# Shaping a minibinder against a Protocadherin-11 X-linked cadherin domain

The starting design, a 69-residue minibinder, pairs its first strand with a strand in a cadherin domain of human Protocadherin-11 X-linked and lays a helix across the neighbouring surface. Every structure and binding outcome here comes from prediction rather than measurement.

Target sequence: NPVNDTVVLSENIPLNTKIALITVTDKDADHNGRVTCFTDHEIPFRLRPVFSNQFLLETAAYLDYESTKEYAIKLLAADAGKPPLNQSAMLFIKVKDENDNAPVF

Starting design: GALELTIIIFELDDDDTLYATITTTKGRTATMADLTPSQQAVLPLFAEQARELRARRLRRRRRRRRAAQ

Predicted starting complex, target first:
Amino acid sequence: NPVNDTVVLSENIPLNTKIALITVTDKDADHNGRVTCFTDHEIPFRLRPVFSNQFLLETAAYLDYESTKEYAIKLLAADAGKPPLNQSAMLFIKVKDENDNAPVF
Amino acid sequence: GALELTIIIFELDDDDTLYATITTTKGRTATMADLTPSQQAVLPLFAEQARELRARRLRRRRRRRRAAQ
Repeated sequence: NPVNDTVVLSENIPLNTKIALITVTDKDADHNGRVTCFTDHEIPFRLRPVFSNQFLLETAAYLDYESTKEYAIKLLAADAGKPPLNQSAMLFIKVKDENDNAPVF
Repeated sequence: GALELTIIIFELDDDDTLYATITTTKGRTATMADLTPSQQAVLPLFAEQARELRARRLRRRRRRRRAAQ
């Protein structure tokens, strides 16, 4: 079965916070092994390449619990093969409300 | 062939505790010992991030206390 993991993030999480590391492995690669990883729609996260076949998922915008409480992120990976190989996985993020804390400036 | 995704999920809670869950598209859960050297090289960045997030929360809490006086 596909990977289905849920991550819980505070709505107060800063920009550029690293959430996940994704490694893409091509078991039968017979070329230079270049791979890409991306999402299927616009979300307040980005995928940043860090090494060959490794990508960091980071926050790219401030989260707001009142606006969006959950994200279903489809991670898509593809190589430069002919024909191209591809794979996908789902990552679920829940946004946590921070209203139970004393006011902090 | 087929591509395989290995996902290392980091969770941050209200107390800035960072922990990791490692899974693959084959559905198995891996441990820290199963990580490649290049994956392991990234882990200190997450530890540093956790310390920074905690420091940020403490600074925010001190500012709010001073402003409320």

Residues belong to the binder unless marked as the target's. E4, T6 and I8 form backbone hydrogen bonds with target T25, T23 and L21, while L3, L5, I7 and I9 face largely nonpolar side chains. Each variant is compared with the parent sequence, the best design so far, and its substitutions carry forward only if it scores higher.

## The pairing strand and chain ends

Problem 1. What follows from G1W at the N-terminus, I9F in the first strand and R64I in the helix?

Solution. Predicted binding is about unchanged, so the parent sequence stays. F9 reaches target A20 and L91 as well as V7, W1 leans on target D28, and I64 only grazes the target. Binder T23 loses target V3, and the added bulk brings no net gain.

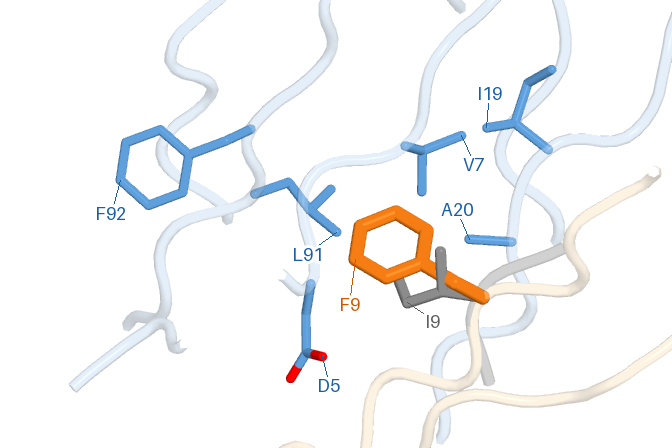
I9F, old side chain gray and new orange, with target V7, A20 and L91 in blue. Dashes in these pictures mark polar contacts in a single prediction; some don't hold up in repeat predictions, and the text doesn't count them.

Problem 2. How does L5I, in the first strand, fare?

Solution. The modelled interface improves, and L5I is kept. I5 gives up target V24 but holds target A77, Q87, S88 and A89, while I7 gains target L91. Isoleucine's beta-branched shape favors strands and may help seat this one.

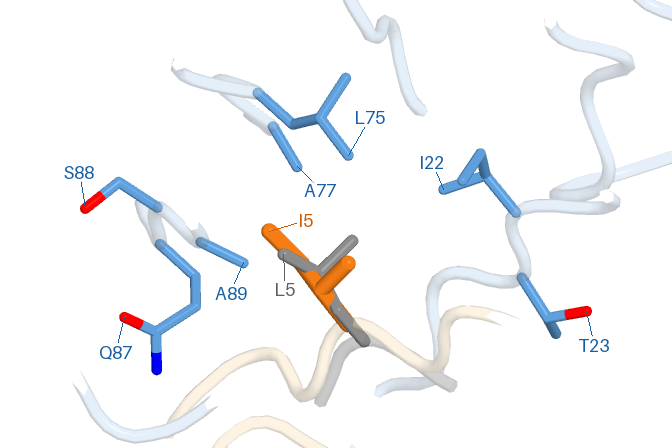
L5I beside target A77, Q87, S88 and A89.

Problem 3. What does I5A do at the same position?

Solution. Predicted binding is far weaker. Alanine loses isoleucine's packing and merely brushes target T23 and V24, and I7 loses target L91. A methyl group seems too small for this space.

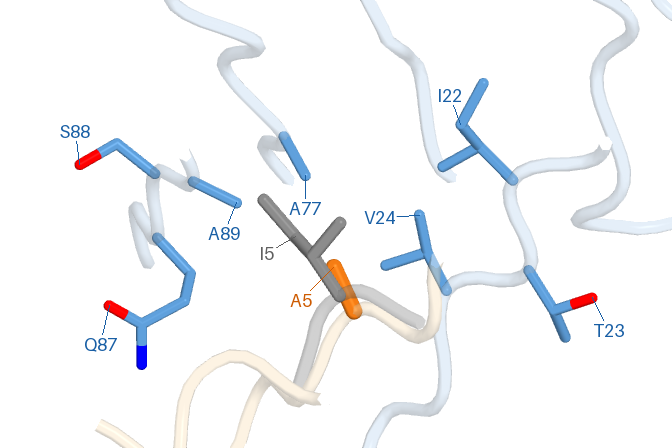
I5A with target T23, V24, A77 and A89.

## Both strands and the helix face

Problem 4. What is the effect of Q49F in the helix?

Solution. The variant scores far below the parent sequence. Q49 rests against target T17 and K18 and hydrogen-bonds to the latter's backbone. Phenylalanine touches only target K18 and cannot make that bond, a likely reason for the drop.

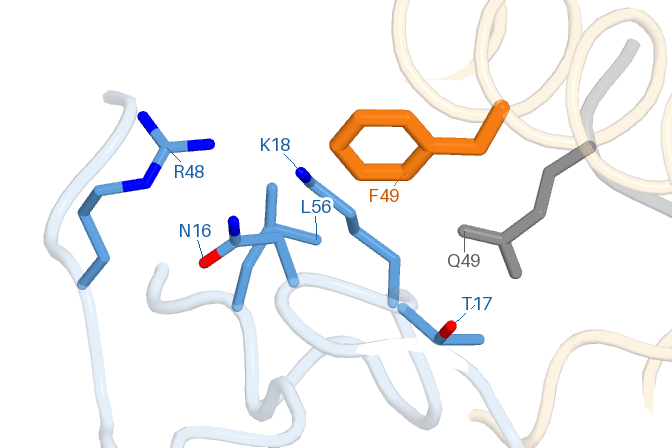
Q49F near target T17 and K18.

Problem 5. How do the first-strand substitutions E4H and I7F fare together?

Solution. The modelled interaction gets weaker. H4 preserves the backbone pairing but loses E4's salt bridge to target K27. F7 trades target V3 for target A89 and M90, and binder T25 leaves target Q87. Either the lost charge or the larger ring could be responsible.

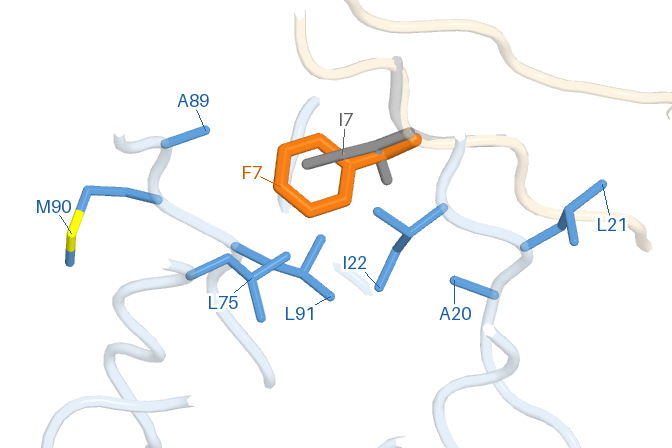
I7F among target I22, L75, A89, M90 and L91.

Problem 6. What happens with L3F in the first strand, T23N in the second and Q39R in the helix?

Solution. The modelled interface deteriorates sharply. F3 adds target V35 and D79 but loses target L85. N23 retains a hydrogen bond to target D5 while losing target V3, and R39 still bonds to target T23. The ring may fit poorly, but the contacts single out no cause.

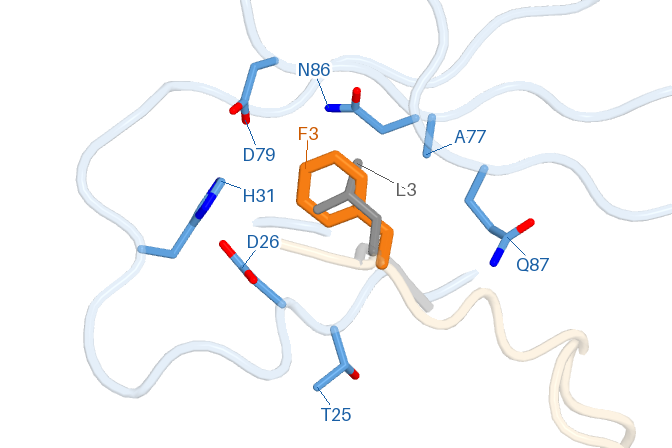
L3F beside target D26, A77, D79 and Q87.

Problem 7. Where does T24V, in the second strand, score?

Solution. It scores below the parent sequence. Threonine only skims target V3, and valine, with a methyl replacing the hydroxyl, has no lasting target contact. So small a contact change does not explain the result.

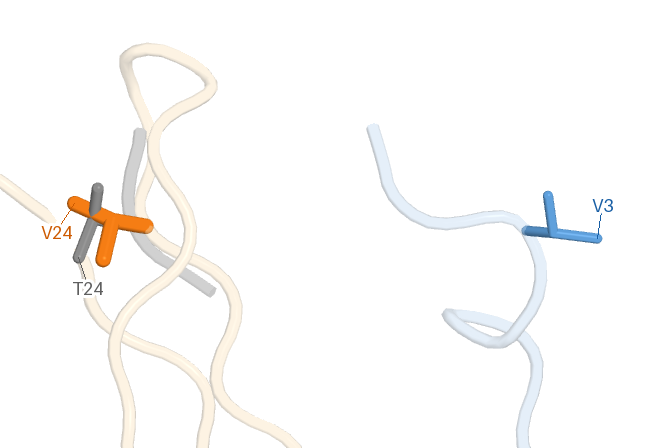
T24V with target V3.

Problem 8. What comes of combining L3Y in the first strand with F46Y in the helix?

Solution. The variant is predicted to bind much more weakly. Y3 bonds to the backbone of target D79 but loses the backbone hydrogen bond to target Q87 and packing against target L85 and N86. Y46 bonds to the backbone of target A20 and L21. Burying hydroxyls strips them of water, a cost these bonds may not repay.

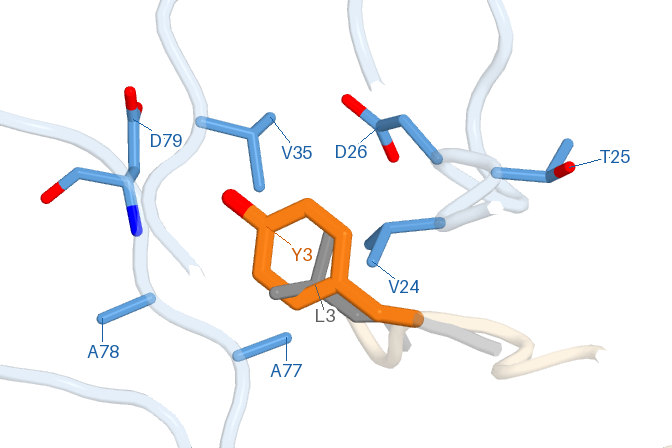
L3Y near target V35, A77, A78 and D79.

Problem 9. How does the first strand respond to I5V, I7T and I8V?

Solution. The modelled interaction gets far weaker. V5 loses target A77 and S88, T7 retains only target I22, and V8 keeps its backbone bond to target L21 without the packing. Strand pairing apparently needs enough nonpolar bulk around it.

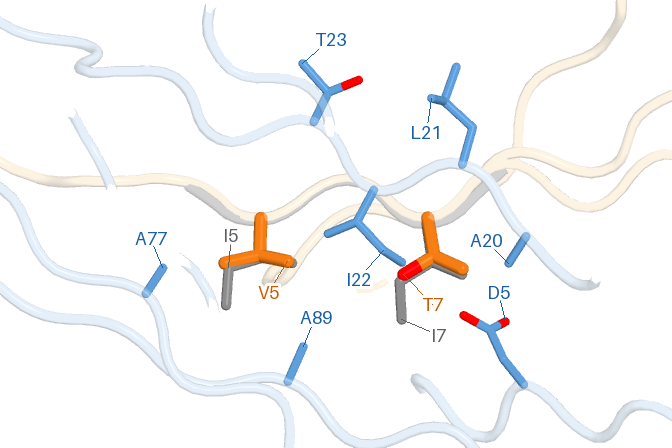
I5V and I7T with target I22, A77 and A89.

Problem 10. What do the helix substitutions L45I and A50N do?

Solution. Predicted binding is stronger, and both join the parent sequence. I45 meets target K18 just as leucine does, neither residue at position 50 holds a target contact, and F46 loses target L21. The contacts leave this gain unexplained.

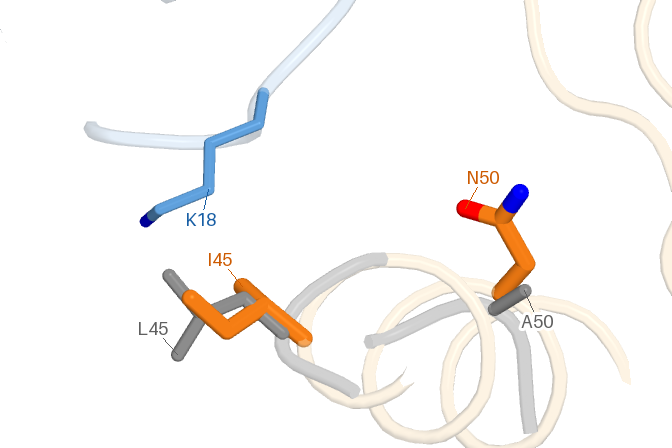
L45I and A50N with target K18.

## The N-terminal loop

Problem 11. How does A2Q, just ahead of the first strand, compare?

Solution. It scores level with the parent sequence and is not kept. Both residues bond to target K27 through the backbone, which needs no particular side chain.

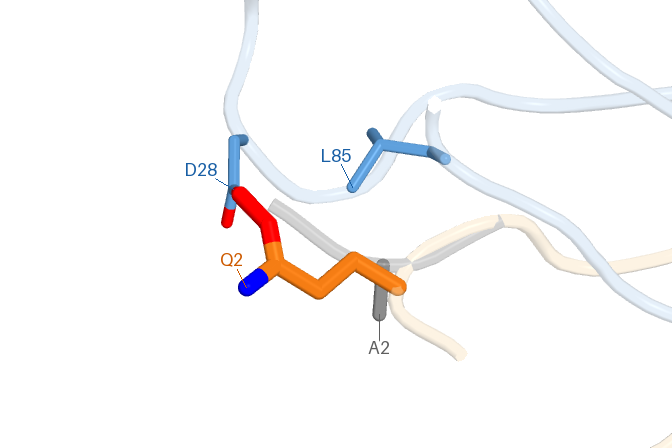
A2Q near target D28 and L85.

Problem 12. What about A2Y?

Solution. Predicted binding is essentially the same, so A2 stays. Tyrosine keeps the backbone bond and lies against target K27, while binder K26 no longer sits close to that like charge. Neither change yields a clear benefit.

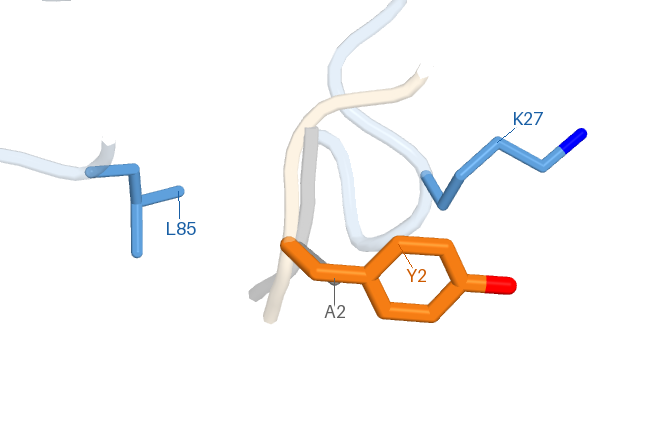
A2Y beside target K27 and L85.

## The helix and strand around target L21

Problem 13. What results from G1S at the N-terminus with V42F and R63A in the helix?

Solution. The variant is predicted to bind more tightly, and all three substitutions carry forward. Where V42 touches target L21 and F51, F42 spans target L21, V50 and L56, and F10 now reaches target L21 too. S1 bonds to the backbone of target N86, replacing glycine's bond to target D28. Position 63 has no stable contact either way. Covering the nonpolar patch plausibly helps, although no substitution is tested alone.

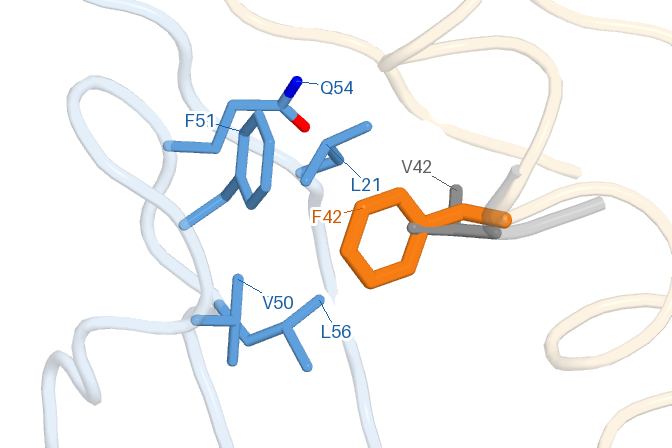
V42F among target L21, V50, F51 and L56.

Problem 14. How do Q39L and L53A in the helix fare?

Solution. The modelled interface deteriorates markedly. L39 contacts target L21, T23 and Q54 but cannot reproduce glutamine's hydrogen bond to target T23. A53 falls short of target P14, and R56 loses its bond to target N12. Either loosened part of the helix could account for this.

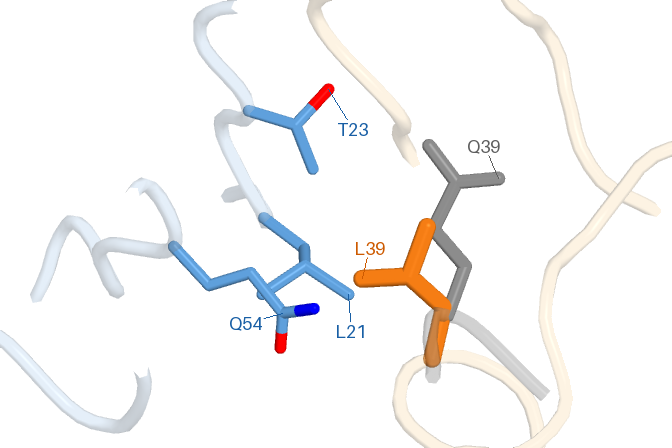
Q39L with target L21, T23 and Q54.

Problem 15. What follows from E4V and E11R in the first strand with F46L in the helix?

Solution. Predicted binding is much weaker. V4 stays paired with target T25 and adds contact with target K27. R11 leaves target F105 to bond with the backbone of target T6, and L46 loses target L56. I9 and F10 also shed contacts, suggesting thinner nonpolar coverage.

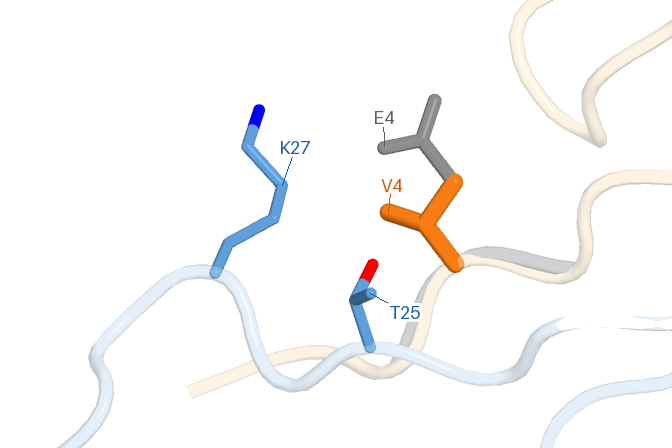
E4V beside target T25 and K27.

Problem 16. What happens when the helix carries F42I and F46W?

Solution. The variant scores far below the parent sequence. I42 keeps only target L56, whereas W46 spreads onto target I19, A20 and L21. F10 loses target L21 and I45 loses target K18, so tryptophan may displace its neighbours without making up for F42.

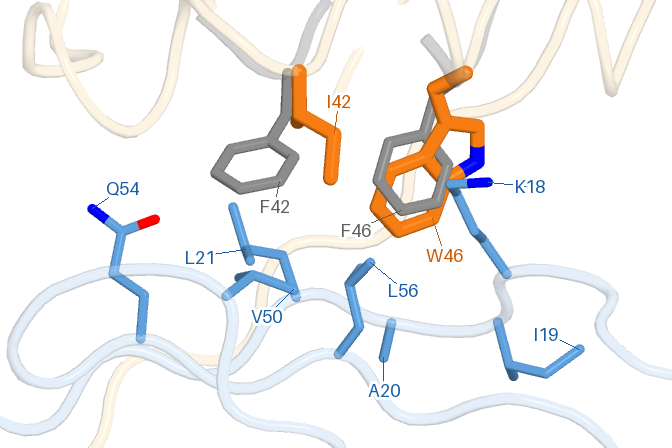
F42I and F46W with target K18, L21, V50 and L56.

Problem 17. What do F10D in the first strand and S38I in the helix do?

Solution. The modelled interaction gets much weaker. D10 loses target L21 and scarcely reaches target I19. I38 exchanges serine's hydrogen bond to target Q54 for packing against target F51 and Q54, and R60 loses its salt bridge to target E98. A charge beside the nonpolar patch and the missing bonds may each contribute.

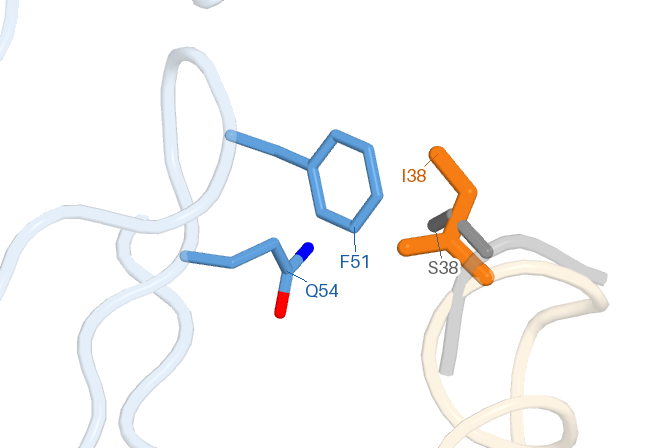
S38I near target F51 and Q54.

## The whole interface

The best design is variant 13, which carries G1S, L5I, V42F, L45I, A50N and R63A. It scores far above the starting design, and its interface is predicted with confidence.

Final design: SALEITIIIFELDDDDTLYATITTTKGRTATMADLTPSQQAFLPIFAEQNRELRARRLRRRRARRRAAQ

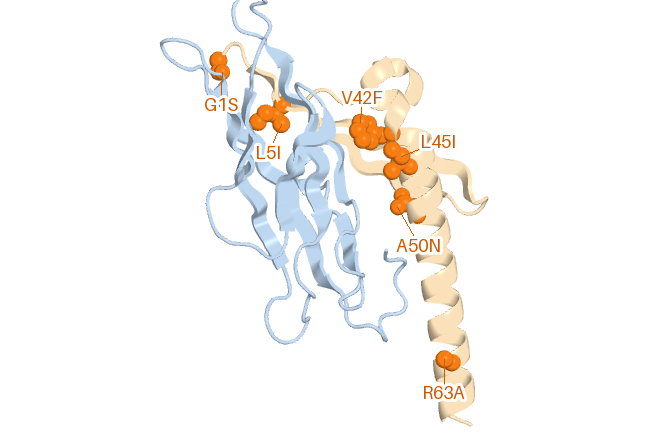
The final complex, target pale blue and binder pale orange, with side chains that differ from the start as orange spheres.

The predictions favor a strand paired with target L21, T23 and T25 and lined with substantial aliphatic side chains: leucine at binder position 3 and isoleucine at 5, 7 and 8. Position 5 is the clearest case, since isoleucine beats both leucine and alanine in single substitutions. Position 2 tolerates varied side chains.

On the helix, they favor phenylalanine at 42 and 46 over the patch around target L21 and L56, leucine at 53 against target P14, and hydrogen-bonding side chains at 38, 39 and especially 49. Farther along, R60 and R64 form salt bridges with target E98.

The predictions argue against shrinking the strand's nonpolar side chains, placing aromatic rings at 3 or 7, putting aspartate at 10, replacing F46, or making T24 or the helix's polar contacts hydrophobic. Apart from positions 5, 24 and 49, these cautions rest on combined substitutions and are less certain.